# Interface edits in a minibinder against phosphatidylserine decarboxylase

The target is a phosphatidylserine decarboxylase from Carnobacteriaceae, and the sequence used may cover only one domain. Its binding site comprises a β-strand rich in basic residues, neighbouring strands and loops, and a helix.

Target sequence: MVKVYQRETKSIIEPKEYQAAWLKRLYQTKWGNVLLPMVTSPLFSIAWTAIDHTRLSKNKIAPFVKEYDINLSDYESANYQSFAKFFIRKLKATNVYVSPSNRVCAVAQAKLLTVPIHSDQTFIVKGQNYHLEDILQDRSLADYYEGGTLFIYRLAVDDYHRYLVSETGTVIHRRKIRGKLHTVREIAQQHFQLFKENKREYCLIETKKLGMIMQMEVGALLVGKIYNQPFDSYPRGKEKGWFSLGGSTILVAYPKGTVTVDQDIDYYSNLNTETQVNIGEGIGLKTC

Starting binder sequence: MSYVIEDDDGNVPNSELEKGGVRAYAERDAETGRLIGYVEYDGERYRFDEAFDAVLLLRKIYNQ

The two are predicted to dock like this:
């Protein structure tokens, strides 16, 4: 079970895993043992997620909202015609909070993990080893972040899927990294590393006081889409884009000496425990 | 200023900046699949093993 630190209650929780109602029913029947391996496979889950774009998925919305206590009045009014449309629901402008400017703000509602950057070493996320050079596909860029801090935002299916830019600045470089093509067998066996193999895109944001910040969005395997707005300049807290489907991840790298992580988040990150954060929430301090 | 190195599919990796007599771009290395940076300036073409090395040079040129 995944444990997540909740700042509001100062306690560890186990977030609910989403399951479709028919899948819960399958667990309760004698046919479950026969069908369960097929319907829980990654390939079936991917194909089932594609149905989320159809009107058939509209009926998932109300039970989902009830299960996760989602307050729809916080979001712009919409008649959602599919689960995919609900997935990219947009907060009312009056409900977008952004922490004071001396703070590092969370770019997304997510389960956050922070990691010190040692560009010549691997680090572990969810049991997988990663090397920053492989994530970025650029050794020199990885080396630029030596001694800095990597913020890893895991967006769950019930989280808000629109995200902000981390800091005021100008985009001086953009890159889209093509996802590795997987065989059907590889997908079925779940033998892949998200940050290294999934399609992803990053930008480098030149800031006045924090150097260059790297912000990367990592899409879900096969069906995930990353939609980034085409702006060359962003004020802090402006919506950068959104994910259209599935579980998603955002990586933000800060150069050495530019930020510190809030003590509670840092403490739990050192125990490999993620912290639930709200979009725009203060999660660190700028050292300048 | 900003520039884009490649599209999401990787089929036509074009990213290009041209300003002030400096041309910067990246090409995908056919053998490794990695992006290699280039800067053309004053009639010369400089190759960088990583595209970010070219970005750093541009940053120095334009932030003088």
């Amino acid at each position: 079970m995944v444990k997540v630190y909740q700042r509001e209650t100062k306690s560890i929780i186990e977030p609910k895993e989403y399951q479709a109602a028919w899948l819960k029913r399958l667990y309760q029947t004698k046919w479950g043992n026969v069908l369960l391996p097929m319907v829980t496979s990654p390939l079936f889950s991917i194909a089932w997620t594609a149905i989320d774009h159809t009107r058939l998925s509209k009926n998932k919305i109300a039970p989902f909202v009830k299960e996760y206590d989602i307050n729809l009045s916080d979001y712009e009014s919409a008649n959602y015609q599919s689960f995919a449309k609900f997935f990219i629901r947009k907060l009312k402008a009056t409900n977008v909070y952004v922490s004071p400017s001396n703070r590092v703000c969370a770019v997304a509602q997510a389960k956050l993990l922070t990691v010190p950057i040692h560009s010549d070493q691997t680090f572990i996320v969810k049991g997988q080893n990663y090397h920053l050079e492989d994530i970025l596909q650029d050794r020199s860029l990885a080396d630029y972040y030596e001694g800095g801090t990597l913020f890893i935002y895991r967006l769950a299916v019930d989280d808000y899927h629109r995200y902000l830019v981390s800091e005021t600045g100008t985009v001086i470089h953009r890159r889209k990294i093509r996802g590795k093509l997987h065989t059907v067998r590889e997908i079925a066996q779940q033998h892949f590393q998200l940050f290294k193999e999934n399609k992803r895109e990053y930008c480098l944001i030149e800031t006045k006081k924090l150097g260059m910040i790297m912000q990367m969005e990592v899409g879900a395997l096969l069906v995930g889409k990353i939609y980034n707005q085409p702006f060359d300049s962003y004020p802090r807290g402006k919506e950068k884009g959104w994910f259209s489907l599935g579980g998603s991840t955002i990586l933000v790298a800060y150069p050495k000496g530019t930020v510190t992580v809030d003590q509670d988040i840092d403490y739990y990150s050192n125990l490999n425990t993620e912290t639930q954060v709200n979009i725009g929430e203060g999660i660190g301090l700028k050292t300048c | 200023m900003s520039y884009v190195i490649e599209d999401d599919d990787g089929n036509v990796p074009n990213s290009e900046l041209e300003k002030g007599g400096v041309r910067a771009y990246a090409e995908r290395d056919a053998e490794t699949g990695r992006l290699i940076g280039y800067v053309e300036y004053d009639g010369e073409r400089y190759r960088f093993d990583e595209a970010f090395d070219a970005v750093l040079l541009l940053r120095k040129i334009y932030n003088q």

The 64-residue binder lays its first strand along the target strand running from Val171 to Ile177, and rests its helix near target Leu141, Tyr144, Leu204 and Met212. All structures and binding changes described here are computed predictions rather than experimental observations. Each mutant carries edits to the binder and is compared with its parent, the best design up to that point.

## 1. Ile5Val

Ile5, in the binder's first strand, lies against target His173 and shares a backbone hydrogen bond with target Arg174. The valine mutant underperforms the parent in silico and is set aside. It has no reliable placement on the target. Valine suits β-strands but is one carbon smaller, so this parent may rely on the reach of isoleucine to steady the strand pairing.

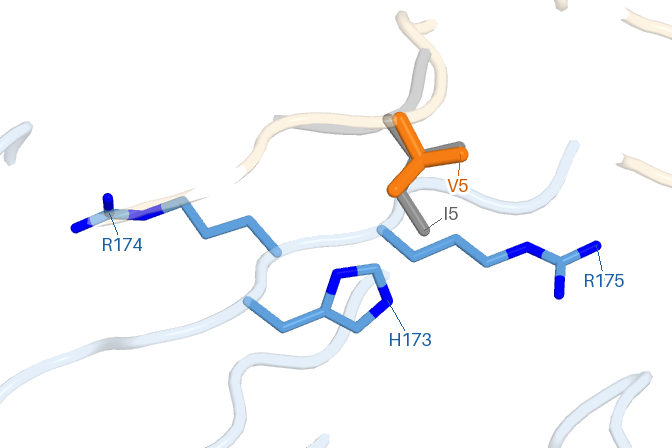
Ile5Val beside target His173, Arg174 and Arg175, with the old side chain in gray, the new one in orange and target residues in blue. These views use one predicted model apiece and draw its polar contacts as dashes; the text counts only contacts that most of the models share.

## 2. Val4Trp

Binder Val4 sits in the loop before the first strand and contacts target Arg174. Tryptophan here is expected to reduce affinity, so valine stays. The indole meets target His173 instead, and binder Ile5 gains contact with Arg174. Meanwhile binder Ser2 leaves target Val171 and Ile172, and binder Tyr3 loses its backbone bond to Arg174. The large ring probably fits only by displacing the binder's N-terminus.

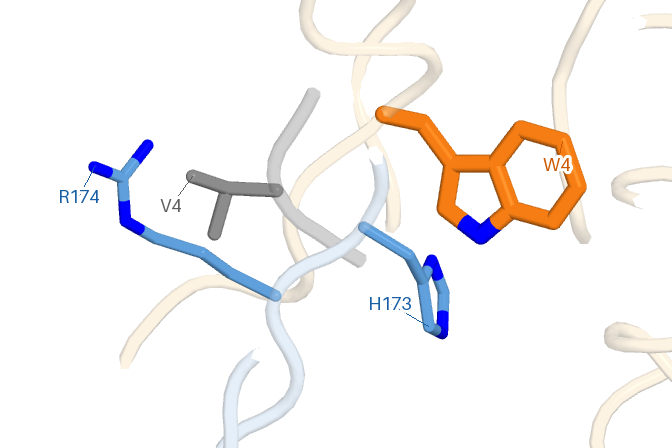
Val4Trp with target His173 and Arg174.

## 3. Tyr3Glu + Arg34Thr + Arg59Glu

In the binder, loop residue Tyr3 bonds through its backbone to target Arg174, and Arg34 in the fourth strand has no lasting target contact. Arg59, on the binder helix, forms a salt bridge with target Glu206 and leans on target Met212. The mutant underperforms by a wide margin in silico and is dropped. No convincing complex emerges. Glu59 would replace attraction to Glu206 with repulsion, a plausible cause, although the edits are not tested separately.

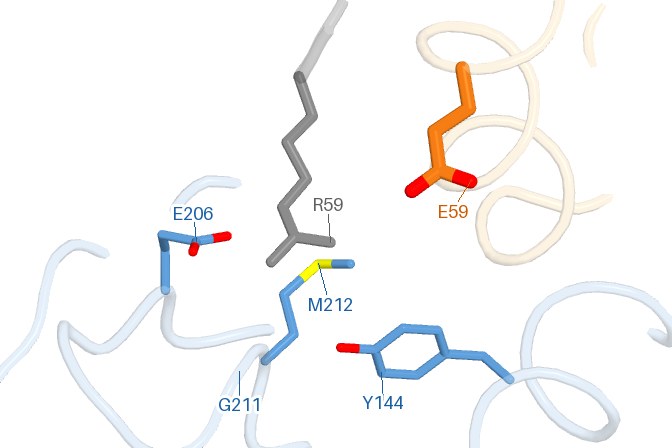
Arg59Glu, overlaid on the parent's pose, with target Tyr144, Glu206, Gly211 and Met212.

## 4. Leu35Tyr

Leu35, in the binder's fourth strand, rests against target Arg175. Tyrosine leaves predicted affinity essentially unchanged, and the parent is retained. The ring keeps the Arg175 contact, suggesting that either side chain can cover this surface. Binder Ser2 loses its contacts with target Val171 and Asp232, and binder Arg28 approaches the like-charged target Arg178, with no evident net cost.

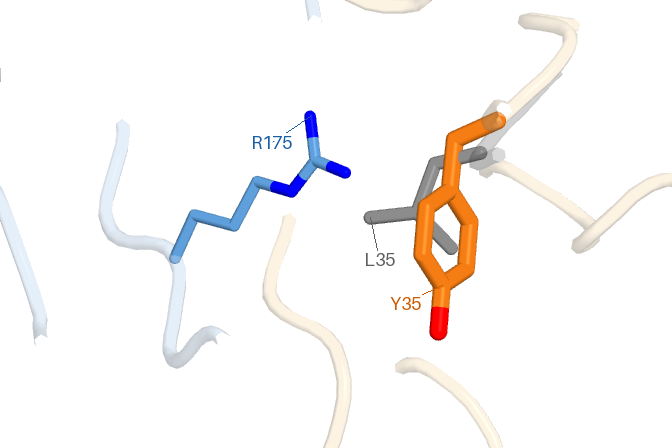
Leu35Tyr next to target Arg175.

## 5. Val55His

Val55 projects from the binder helix onto target His173. A large reduction in affinity is expected from histidine, and the edit is discarded. The binder's position becomes uncertain. A bigger, more polar side chain probably fits poorly where the helix meets the target strand.

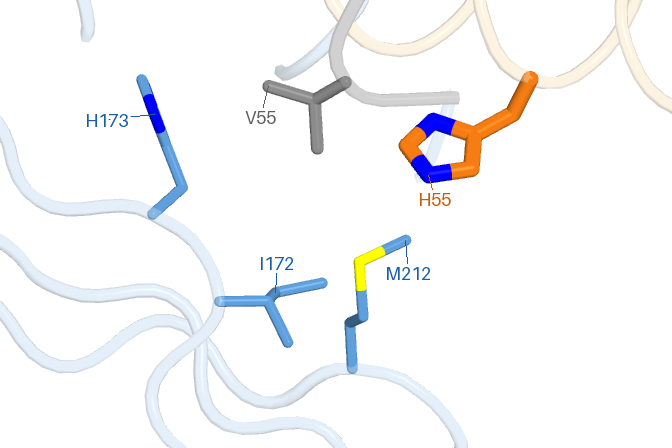
Val55His, superimposed on the parent's pose, with target Ile172, His173 and Met212.

## 6. Leu56Ser

Leu56, also on the binder helix, only grazes target Met212. In silico, the serine mutant greatly underperforms, and leucine is kept. No dependable binding mode is found. So slight a contact hardly explains the result. Leucine may instead support the helix or the hydrophobic packing around it, which a small polar serine would do poorly.

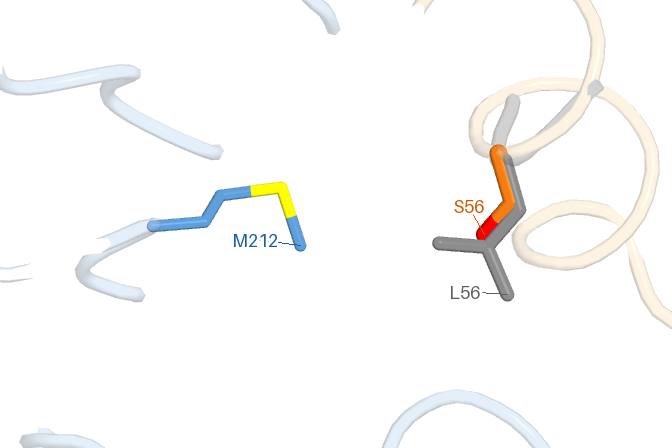
Leu56Ser near target Met212.

## 7. Gly37Tyr

Gly37, in the binder's fourth strand, makes no persistent contact with the target. Tyrosine is expected to enhance affinity, and this mutant becomes the parent. The ring just brushes target Arg175, which binder Leu35 no longer contacts. On the binder helix, Ala51 gains a backbone hydrogen bond to target Asp138 and Val55 reaches target Ile172, while binder Ser2 loses its bond to target Asp232. The benefit may be largely indirect: tyrosine favors a β-strand more than glycine does and could help seat the helix.

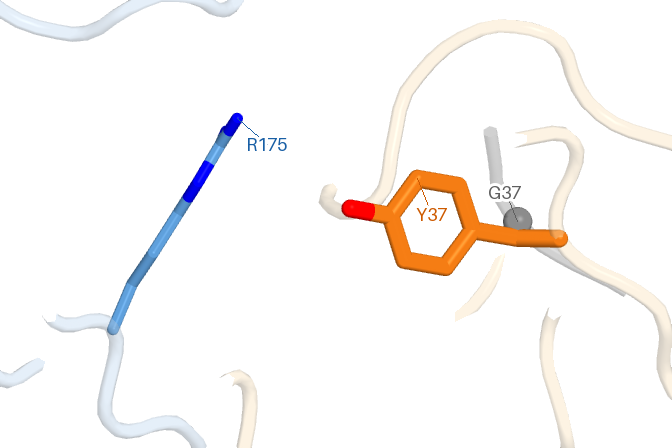
Gly37Tyr with target Arg175.

## 8. Tyr3Glu + Ile5Asp + Asp7Tyr

In this parent, binder Tyr3 lightly touches target Ile172, and binder Ile5 retains its contacts with target His173 and Arg174. Asp7, further along the binder strand, pairs backbone to backbone with target Lys176. The combination strongly underperforms in silico and is not carried forward.

The binder shifts, with Glu3 and Asp5 disengaged and Tyr7 only skimming target Lys176 and Ile177. Binder Asp9 loses its salt bridge to target Arg178, and binder Glu50 loses packing with target Asp138 and Ser140. A new hydrogen bond from binder Asn63 to target Glu206 does not compensate. Loss of strand pairing is the likely cause, though no single edit can be blamed.

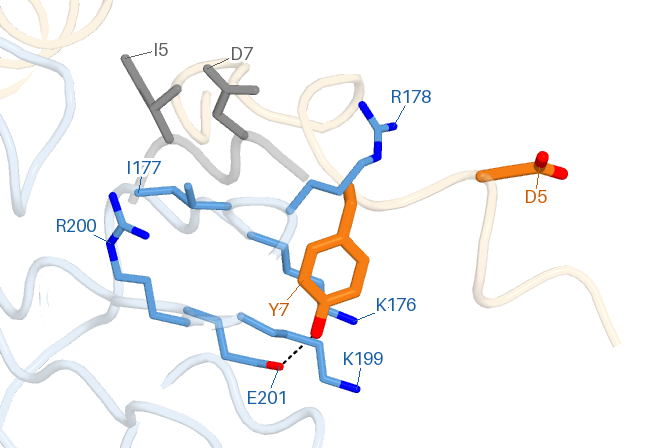
Asp7Tyr and Ile5Asp, with the parent laid onto the mutant's pose, near target Lys176 to Arg178 and Lys199 to Glu201.

## 9. Asp8Asn

Asp8, in the binder's first strand, makes marginal contact with target Lys176. The mutant matches the parent in silico and is not adopted. Asparagine touches the lysine just as lightly, so the negative charge appears to contribute little here despite the basic neighbour.

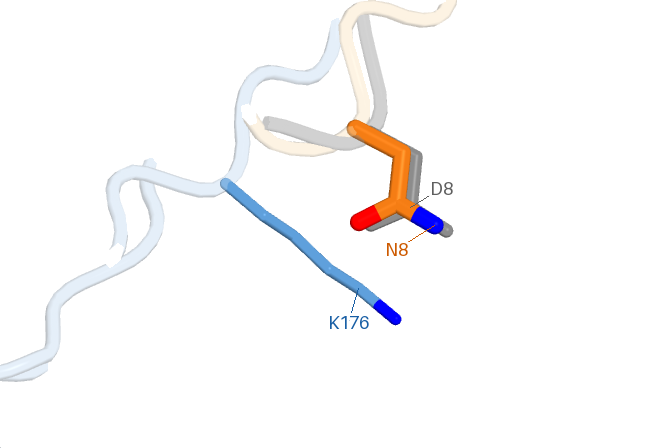
Asp8Asn beside target Lys176.

## 10. Ile5Gln

Binder Ile5 covers target His173 and pairs with the backbone of target Arg174. Glutamine is expected to reduce affinity sharply, and the parent stands. Gln5 lies against Arg174, but both original interactions are gone. Binder Asp8 gains a salt bridge to target Lys176, and binder Asp9 trades its salt bridge with target Arg178 for a backbone hydrogen bond. In this background, a flexible polar residue seems unable to hold the strand in place.

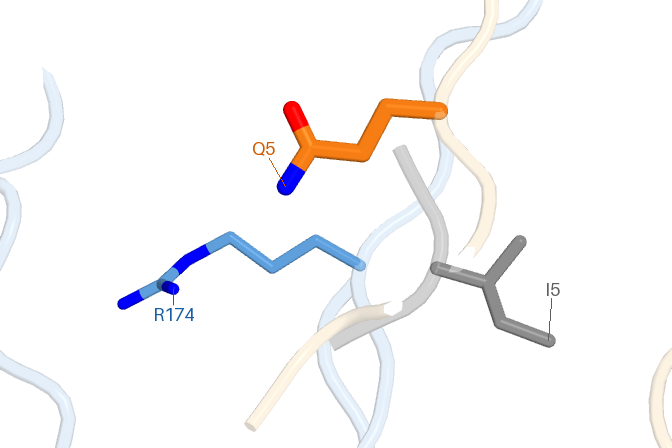
Ile5Gln and target Arg174, with the parent laid onto the mutant's pose.

## 11. Tyr3Leu + Asp9Glu + Phe52Ser

Binder Tyr3 grazes target Ile172, and binder loop residue Asp9 forms a salt bridge with target Arg178. Phe52, on the binder helix, nestles among target Ser140, Leu141, Tyr144, Leu204 and Met212, with a backbone bond to target Asp138. This mutant underperforms severely in silico and is rejected. It cannot be placed with confidence. Serine would leave the mostly hydrophobic pocket unfilled, which is the likeliest explanation, although the other edits may contribute.

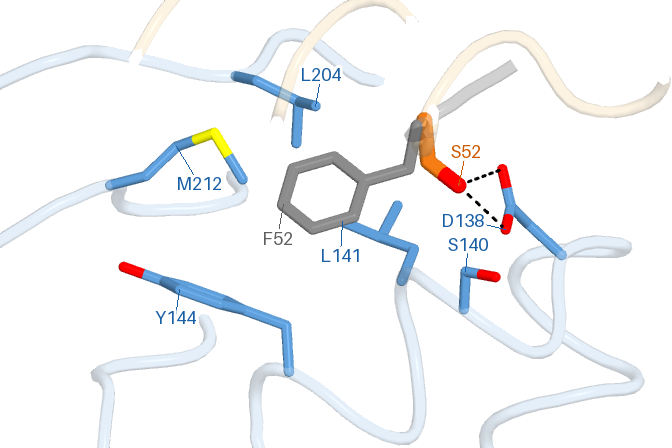
Phe52Ser among target Asp138, Ser140, Leu141, Tyr144, Leu204 and Met212.

## 12. Ile5Phe + Asp7Ile + Asp42Lys

Binder Ile5 and Asp7 pair with the backbones of target Arg174 and Lys176, respectively, and Ile5 also contacts target His173. Asp42 lies in a binder loop with no stable target contact. Together the edits are expected to enhance affinity greatly, and all three pass into the new parent.

The strand pairing lengthens. Phe5 makes backbone bonds to target Ile172, His173 and Arg174, while Ile7 pairs with Arg174 and Lys176 and sets its side chain against target His173 and Arg175. Binder Val4 gains contact with target Val171 and Asp232, and binder Asp8 settles against Lys176, though binder Asp9 loses its bridge to target Arg178. Lys42 stays uninvolved. Isoleucine favors strands far more than aspartate does and may provide a new hydrophobic anchor, but the gain can be assigned only to the set.

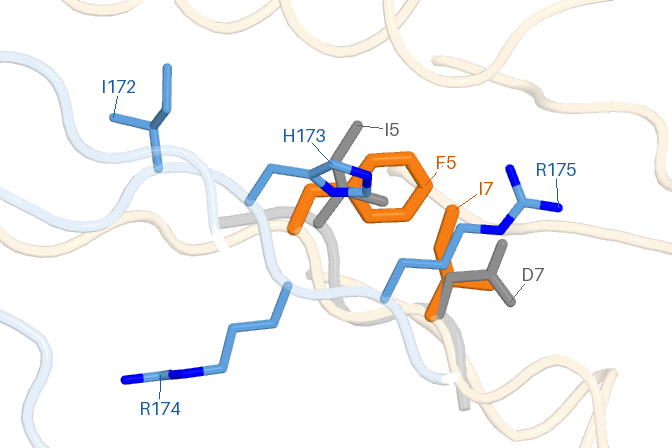
Ile5Phe and Asp7Ile along target Ile172, His173, Arg174 and Arg175.

## 13. Val4Pro + Phe5Gln + Arg59Lys

Binder Val4 touches target Val171, His173 and Asp232, and binder Phe5 bonds to the target strand through its backbone. Binder Arg59 engages target Glu206 and Met212. No appreciable change in affinity is expected, and the parent is kept.

Pro4 contacts target Val171, Ile172 and Asp232, and Lys59 preserves the Glu206 salt bridge without the Met212 contact. Gln5 keeps backbone bonds to target His173 and Arg174 but loses the one to Ile172. The contrast with mutant 10 suggests that side-chain identity at position 5 matters less in this setting, perhaps because binder Ile7 now secures the strand.

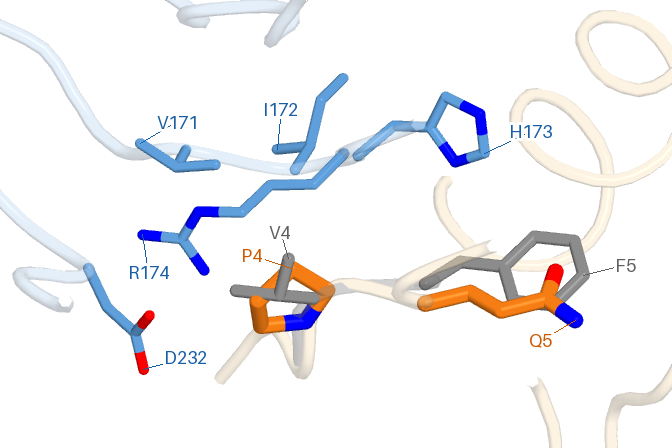
Val4Pro and Phe5Gln with target Val171 to Arg174 and Asp232.

## 14. Ser2Tyr + Phe5Leu + Val55Gln

Near the binder's N-terminus, Ser2 hydrogen-bonds to target Asp232 and Phe5 pairs with target Ile172 and Arg174. Binder Val55 sits against target Ile172 and His173. The mutant underperforms in silico, leaving the parent in place.

Tyr2 moves to target Thr170, Ile172 and Glu206, and binder Val4 exchanges its previous contacts for Ile172. Leu5 contacts His173 but loses the backbone pairing, while Gln55 keeps its neighbours and adds a bond to the Ile172 backbone. The new hydrogen bonds apparently fail to offset the disturbed strand, and the responsible edit is unresolved.

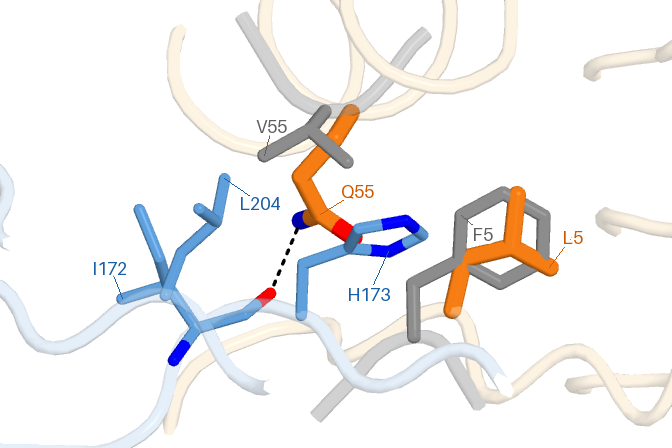
Phe5Leu and Val55Gln with target Ile172, His173 and Leu204.

## 15. Leu56Ile

Binder Leu56 has only a glancing contact with target Met212. With isoleucine the design performs on a par with the parent in silico, so leucine remains. The light contact persists. Read alongside Leu56Ser, this suggests that hydrophobic bulk matters more here than exact shape.

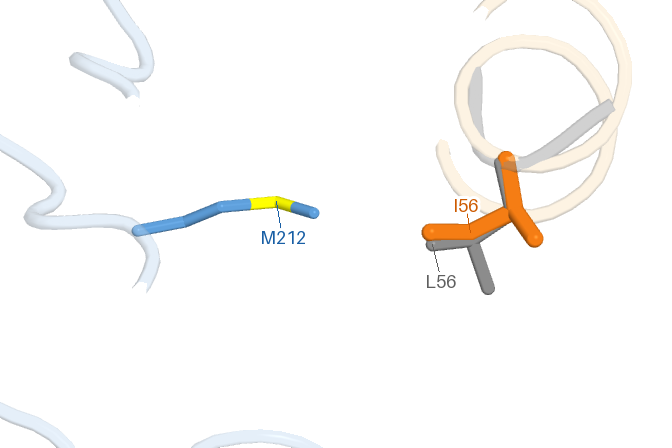
Leu56Ile near target Met212.

## 16. Tyr37Asp + Glu50Tyr + Val55Asn

Binder Tyr37 now hydrogen-bonds to target Arg175. Glu50, just before the binder helix, lies across target Asp138, Arg139 and Ser140 and bonds to the Arg139 backbone. Binder Val55 contacts target Ile172 and His173. The edits are expected to reduce affinity substantially, and none is retained.

The modelled complex is too uncertain to reveal new contacts. Any relief of the repulsion between Glu50 and Asp138 is presumably outweighed by losing the ring at position 37, altering the fit at 50 or making 55 polar. These effects cannot be separated.

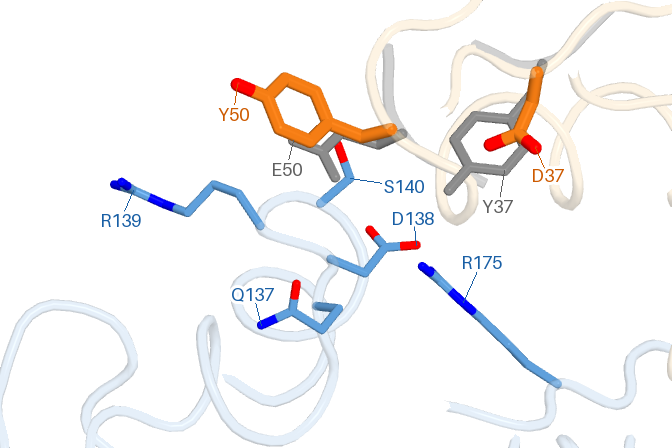
Glu50Tyr and Tyr37Asp, overlaid on the parent's pose, with target Gln137 to Ser140 and Arg175.

## The resulting design and the target's preferences

The best design is mutant 12, which carries Ile5Phe + Asp7Ile + Gly37Tyr + Asp42Lys relative to the start. It far outperforms the starting binder in silico, and its interface is predicted with confidence.

Final binder sequence: MSYVFEIDDGNVPNSELEKGGVRAYAERDAETGRLIYYVEYKGERYRFDEAFDAVLLLRKIYNQ

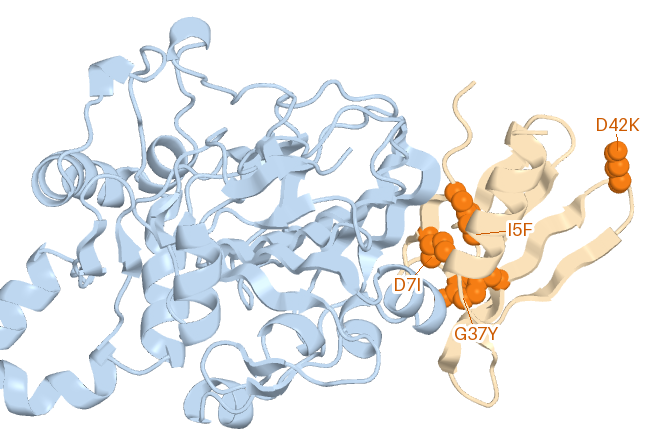
The whole final complex, with the target in pale blue, the binder in pale orange and side chains that differ from the start as orange spheres.

The predictions favor a binder whose residues 5 to 9 pair with the target backbone from Ile172 to Lys176. The best arrangement has binder Phe5 and a hydrophobic, strand-forming Ile7 over target His173 and Arg175. Binder Glu6 and Asp9 form salt bridges with target Arg174 and Arg175, respectively, and tyrosine is preferred to glycine at binder position 37, within reach of Arg175.

On the binder helix, the favored pattern is an aromatic residue at 52 in the pocket around target Leu141, Tyr144, Leu204 and Met212, a small nonpolar residue at 55, leucine or isoleucine at 56, and a positive charge at 59 facing target Glu206. Support for 52 and 59 comes only from contacts and combined edits. Binder Glu50 to Asp53 add hydrogen bonds to target Asp138 to Ser140, while binder positions 8 and 35 tolerate the replacements tried.

The predictions disfavor tryptophan at binder position 4, polar residues at 55 or 56 and, less certainly, a small residue at 52 or an acid at 59. They also disfavor edits that loosen the strand pairing, even when new side-chain bonds appear in exchange.